# Editing a nanobody against a Pseudoalteromonas DUF3617 protein

The target is a DUF3617 domain-containing protein from Pseudoalteromonas.

Target sequence: MRNSVLALLFMGVPGLAMSSTNYIVTVSVKDAVSDRQFPSFVLQSLDQVNTVRSGDCKYTGLLSRQSEQVLVLHGKMSCIYEQGSSHMDMPEFSISDEGGSGSIEMGEEGTDMWKYSVDVKVQDL

Starting nanobody, numbered sequentially along the chain: DVQLVESGGGLVQAGGSLRLSCAASGFTFSDYAMYWGRQAPGKGREWVSGIIWDSRMRAYASSVKGRFTISRDNAKNTLYLQMNNLKPEDTALYYCVKSDSSTKIGLFDDDDDDYWGQGTQVTVSS

Every structure and outcome here is computed, and no binding has been measured.

## CDR2 beside target S101

The first mutant changes I to V at position 52, where the binder's isoleucine packs against target S101. Carrying this edit, the nanobody is predicted to be a far stronger binder than the starting design. V52 only grazes target S101 and G102, and binder Y60 loses its backbone hydrogen bond to target E92. These contacts do not explain the gain, though a smaller side chain may let CDR2 settle more easily against the target strand. This mutant becomes the parent, the best design so far and the base for further edits.

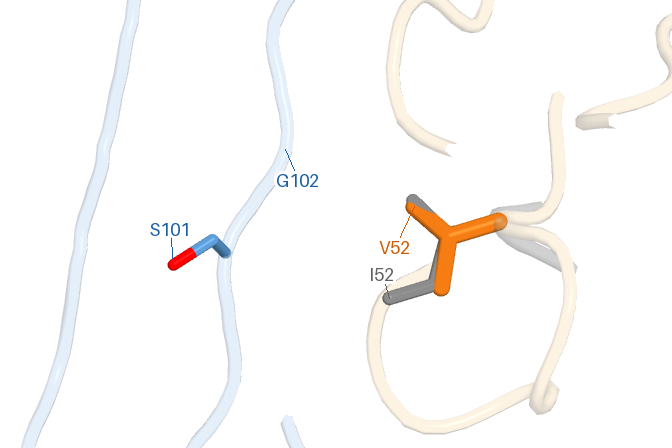
I to V at position 52 beside target S101 and G102, with the old side chain gray, the new one orange and target residues blue. Each close-up shows one of several predicted models, with close polar atoms joined by dashes; the text follows the consensus of the predictions, so the two can differ.

## CDR3 along target E105

The next edit is F to Y at position 108, where the phenylalanine brushes target E105, G107, E108 and M113. The binder bearing it is predicted to engage the target more tightly than the parent does. Y108 packs on target M106, binder M57 reaches target G102, and binder D109 meets target M113, although binder L107 gives up a backbone bond to target E105. A ring with a polar tip plausibly suits this mix of methionines and glutamates. Y108 is carried forward.

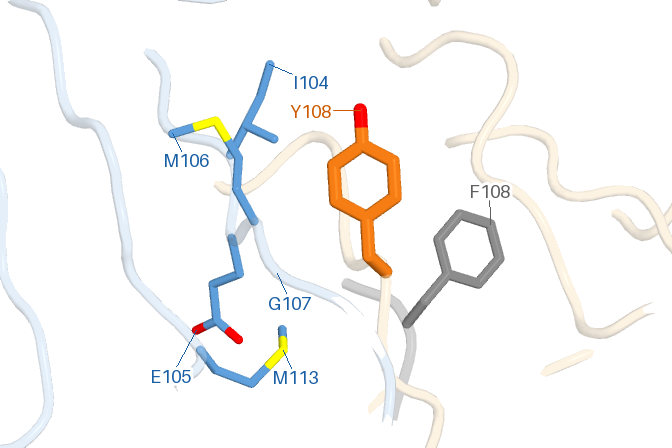
F to Y at position 108, with target I104, E105, M106, G107 and M113.

G to V at position 106 replaces a glycine whose backbone hydrogen-bonds to target E105. In the prediction, this mutant underperforms the parent. V106 hardly reaches E105, and the backbone bond passes to binder L107. Some new packing appears, but binder W47 leaves target I104 and binder I105 leaves target F93. A branched side chain probably pushes the loop out of a shape that glycine adopts easily. The parent keeps G106.

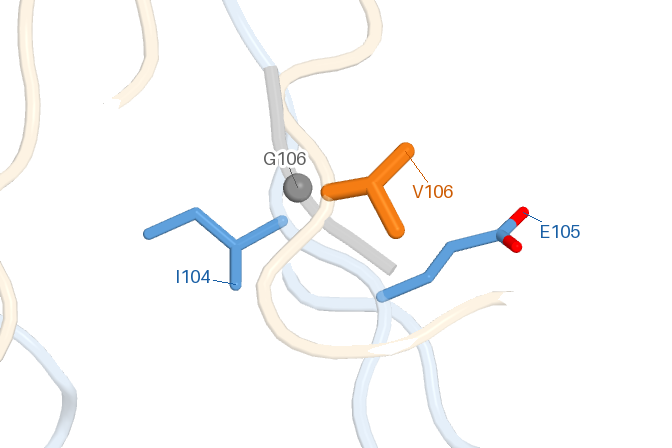
G to V at position 106, with target I104 and E105.

## Both loops on the target's strands

This mutant combines A to L at position 59 with T to S at position 103. Binder A59 rests on target F93, while binder T103 packs on target S101 and bonds to the backbone of target S103. The predicted effect on binding is negative. L59 spreads over target P91, E92, F93 and I104. The new serine keeps the backbone bond but loses the S101 packing, and binder G106 loses its bond to target E105. Leucine may wedge the chains apart, or threonine's methyl group may be missed; the pair cannot tell us which. Neither edit is kept.

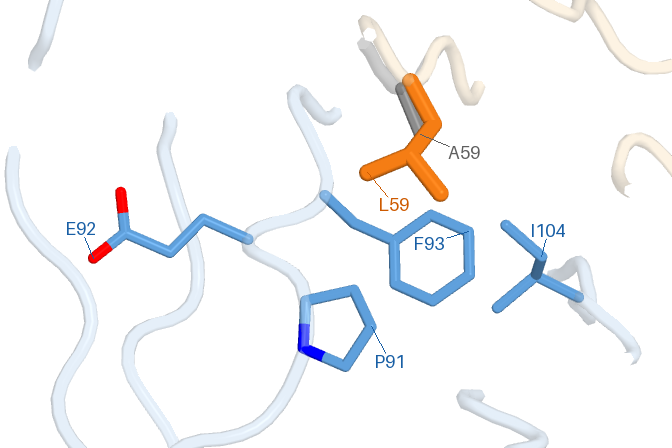
A to L at position 59, with target P91, E92, F93 and I104.

Next come R to G at position 58 and G to H at position 106, whose old residues make backbone bonds to target S94 and E105 respectively. Under this variant, interaction with the target is expected to be disfavoured. G58 still bonds to S94. H106 packs on E105 and hydrogen-bonds to it, but the backbone pairing is gone, as is the contact of binder I105 with target F93. This echoes the valine mutant and casts suspicion on position 106, although glycine at 58 could also loosen CDR2. The parent stands.

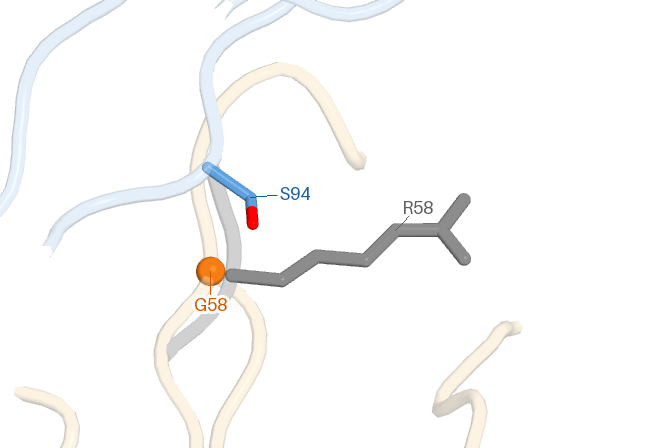
R to G at position 58, with target S94.

The same arginine is edited again, R to T at position 58, now with T to E at position 103. The old residues pair with the backbones of target S94 and S103, and the threonine also touches target S101. With both edits, the nanobody is predicted to be a stronger binder than the parent. All those contacts survive, while binder D109 slips off target M113. Threonine favours an extended backbone and could steady the pairing at 58, but the contacts show no clear cause and neither edit is isolated. Both pass into the new parent.

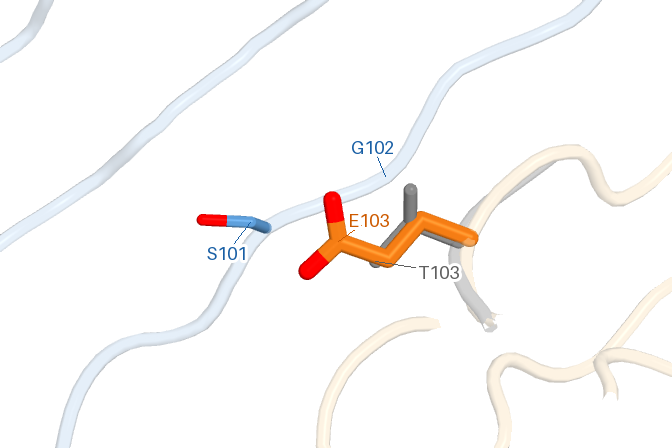
T to E at position 103, with target S101 and G102.

## The loop contacts near target E98 and E109

This mutant carries V to I at position 52, R to I at 56, T to I at 58 and Y to H at 108. In the parent, V52 grazes target S101 and G102, T58 bonds to target S94, and Y108 lies on target M106. Binder R56 bonds to the backbone of target S96, packs on S96 and G100, and forms a salt bridge with target E98. The modelled mutant engages the target far less tightly than the parent does. It finds no reliable pose, so new contacts cannot be read. Reversing the helpful edit at 52 and removing the charge at 56 are both plausible causes. All four edits are dropped.

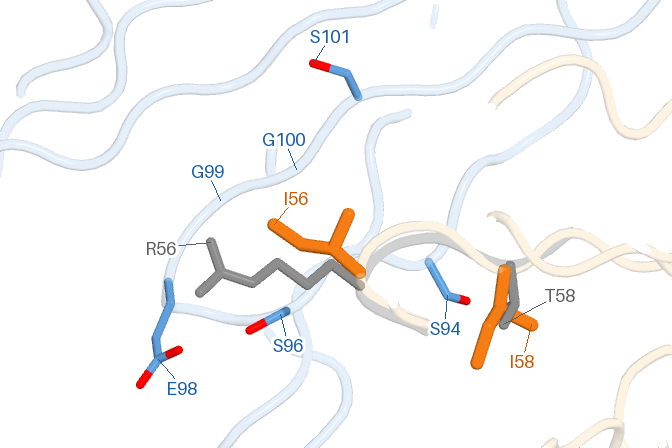
R to I at position 56 and T to I at position 58, laid onto the parent's pose, with target S94, S96, E98, G99, G100 and S101.

D to G at position 110 removes an aspartate that has no lasting contact with the target. The mutant is predicted to perform much like the parent. Glycine makes no steady contact either, which suggests that this side chain contributes little. The parent keeps D110.

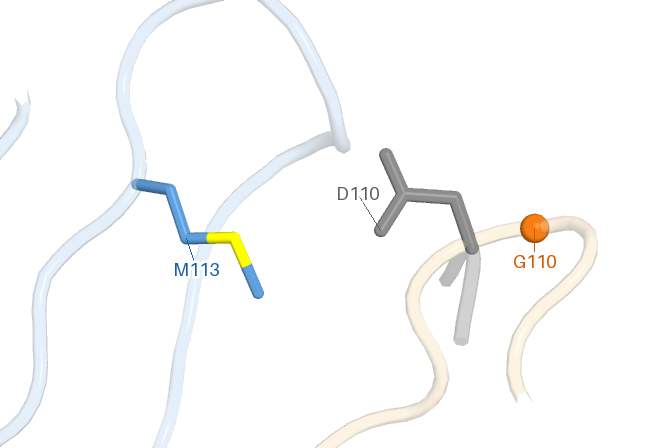
D to G at position 110, with target M113.

R to Y at position 56 changes only the residue that bonds to target S96 and pairs with target E98. The computed effect on binding is strongly negative. Y56 keeps the backbone bond, packs on target G100 and S101, and adds a hydrogen bond to the S101 backbone, but the salt bridge disappears. A neutral ring apparently cannot replace a positive charge beside this glutamate, even with fresh contacts. R56 stays.

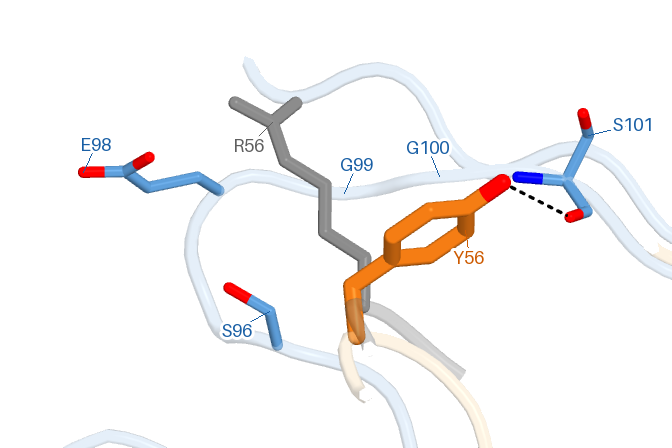
R to Y at position 56, with target S96, E98, G99, G100 and S101.

The next mutant pairs Y to W at position 108 with D to R at position 109. Binder Y108 packs on target M106, and binder D109 sits against the like-charged target E109. Interaction with the target is predicted to be essentially unaffected. W108 still lies on M106, and R109 forms a salt bridge with target E105 and packs on target M113. Turning repulsion into attraction brings no net gain, perhaps because the pair is exposed to water or because the larger ring offsets it. The parent is unchanged.

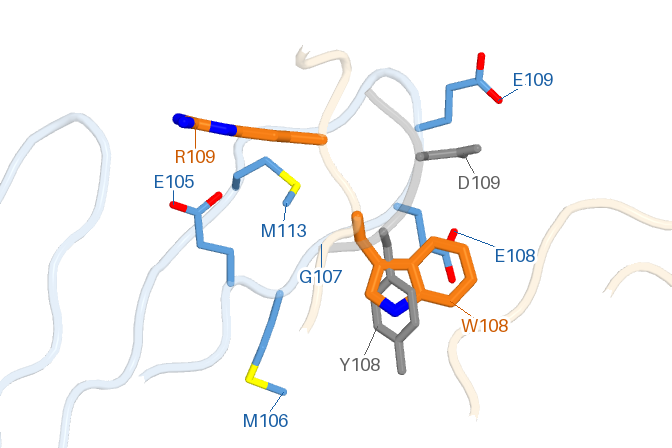
Y to W at position 108 and D to R at position 109, with target E105, M106, G107, E108, E109 and M113.

## Target F93 and the CDR3 backbone

Here the edits are T to Y at position 58, I to R at 105, L to E at 107 and D to R at 110. Binder T58 bonds to target S94, and binder I105 packs on target F93 while bonding to target S103. Binder L107 rests on target E105, and D110 has no steady partner. Carrying this set, the nanobody is probably a far weaker binder than the parent. The prediction settles on no trustworthy pose. Arginine at a hydrophobic contact and glutamate beside another glutamate both look costly, but the blame cannot be divided. None is kept.

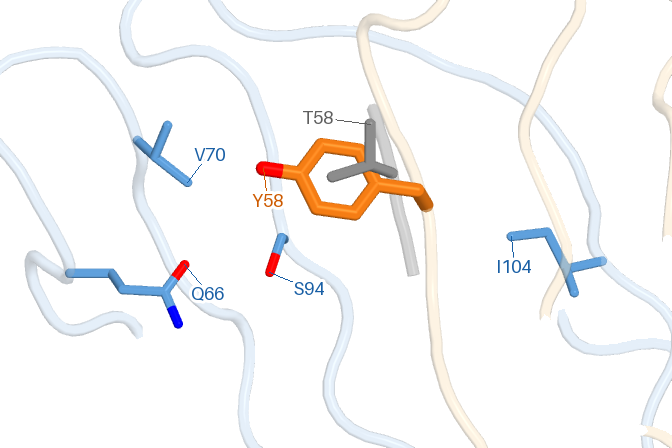
T to Y at position 58, with target Q66, V70, S94 and I104.

Another mutant takes G to W at position 106, L to F at 107, D to P at 109 and D to E at 110. In the parent, G106 bonds to target E105 and L107 packs on it, D109 lies against target E109, and D110 makes no regular contact. This binder is predicted to engage the target much less tightly than the parent does. W106 covers target I104, E105 and M106 but loses the backbone bond, and binder W47 comes off I104. F107 and P109 make only glancing contact, while E110 lies against the negative target E109. The loss fits the other replacements of G106, though the accompanying edits may share in it. The parent stands.

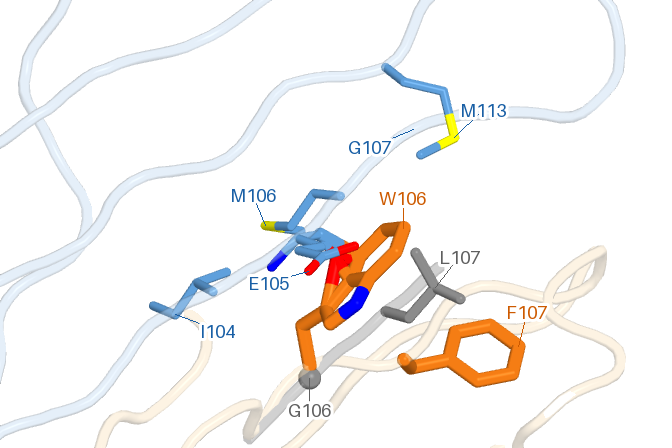
G to W at position 106 and L to F at position 107, with target I104, E105, M106, G107 and M113.

## Side chains from target E98 to M113

This mutant combines V to A at position 52, E to T at 103, L to S at 107 and D to P at 109. Binder V52 skims target S101 and G102, and binder E103 contacts target S101 and S103. Binder L107 packs on target E105, and D109 abuts target E109. In the model, the mutant outperforms the parent. A52 just brushes S101, T103 preserves the glutamate's contacts, and S107 barely reaches E105. P109 has no steady contact, and binder Y108 now packs on target E109. Less bulk at 52 and relief of charge repulsion at 109 may help, but no edit can be credited alone. All four enter the new parent.

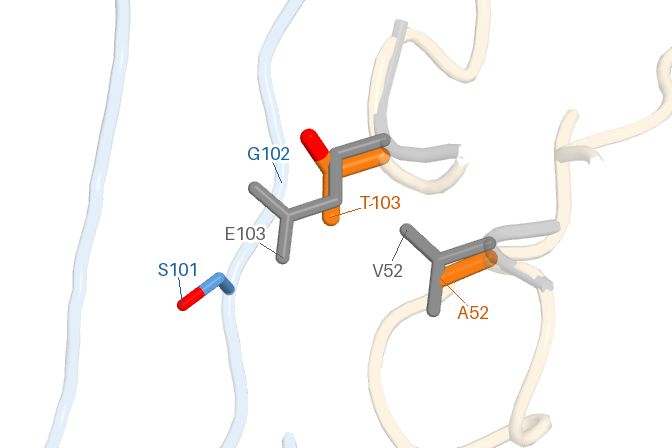
E to T at position 103 and V to A at position 52, with target S101 and G102.

R to K at position 56 replaces the arginine that bonds to target S96, packs on S96 and G99, and bridges to target E98. The predicted effect on binding is about neutral. Lysine reproduces all these contacts. Set beside the tyrosine mutant, this suggests that the position needs a flexible, positive side chain more than arginine itself. The parent keeps R56.

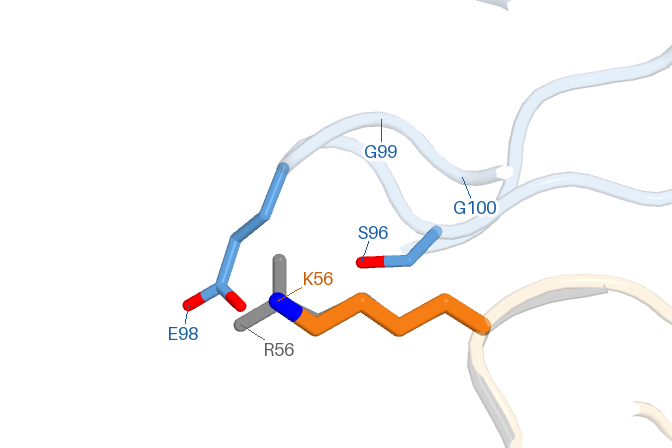
R to K at position 56, with target S96, E98, G99 and G100.

I to V at position 105 comes with Y to D at position 108. Binder I105 packs on target F93 and bonds to target S103, while binder Y108 lies across target E105, E109 and M113. Under this variant, interaction with the target is expected to be little affected. V105 keeps the backbone bond but no longer reaches F93. D108 makes backbone bonds to target E105 and G107, and binder P109 settles on target G107 and M113. The new pairing may compensate for lost packing, so a ring at 108 appears dispensable in this setting. Neither edit is kept.

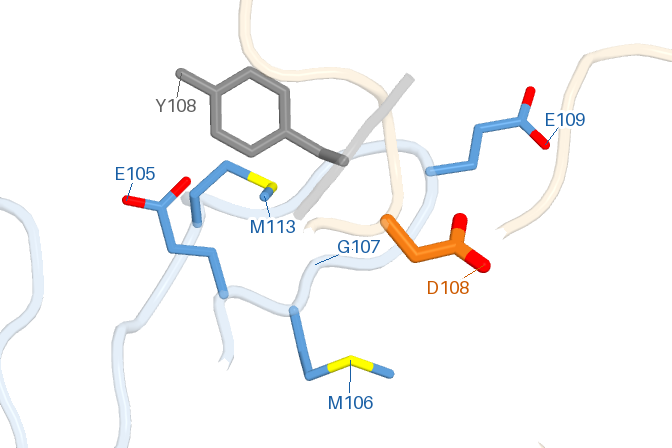
Y to D at position 108, with target E105, M106, G107, E109 and M113.

## What the target favours

The best design overall is the current parent, with A52, T58, S107, Y108 and P109 in place of the starting residues. It has a confidently modelled interface and is predicted to bind far better than the start.

Final sequence: DVQLVESGGGLVQAGGSLRLSCAASGFTFSDYAMYWGRQAPGKGREWVSGIAWDSRMTAYASSVKGRFTISRDNAKNTLYLQMNNLKPEDTALYYCVKSDSSTKIGSYPDDDDDYWGQGTQVTVSS

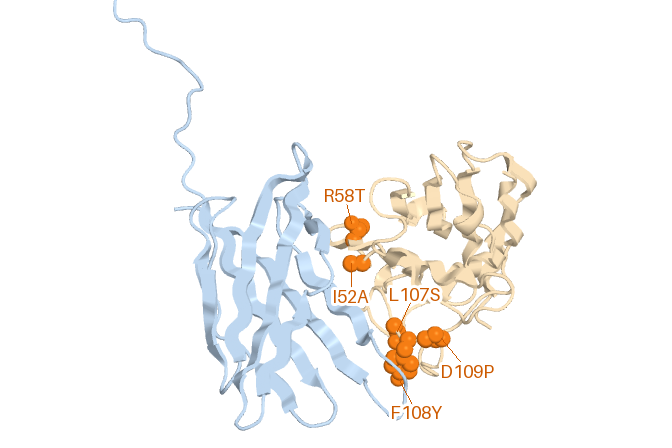
The whole final complex, with the target pale blue, the binder pale orange and the side chains that differ from the start as orange spheres.

The predictions favour a binder that pairs its backbone with the target's strands. Binder positions 56 and 58 bond to target S96 and S94, positions 103 and 105 to target S103, and position 106 to target E105. Between the loops, binder M57, A59 and I105 cover target F93, and binder W47 rests on target I104.

The clearest side-chain preferences are arginine or lysine at 56, facing target E98, and glycine at 106. Position 52 does best with a small residue, valine or alanine. Threonine serves at 58, and threonine or glutamate at 103, though these are tested only in combination. Tyrosine beats phenylalanine at 108, but that end of CDR3 accepts varied chemistry, and removing the side chain at 110 changes little.

The predictions argue against losing the charge at 56 or adding a side chain at 106 and, less certainly, against bulk at 59 or a charge at 105. Extra contacts offer no predicted advantage here when they cost the backbone pairing or the salt bridge to target E98.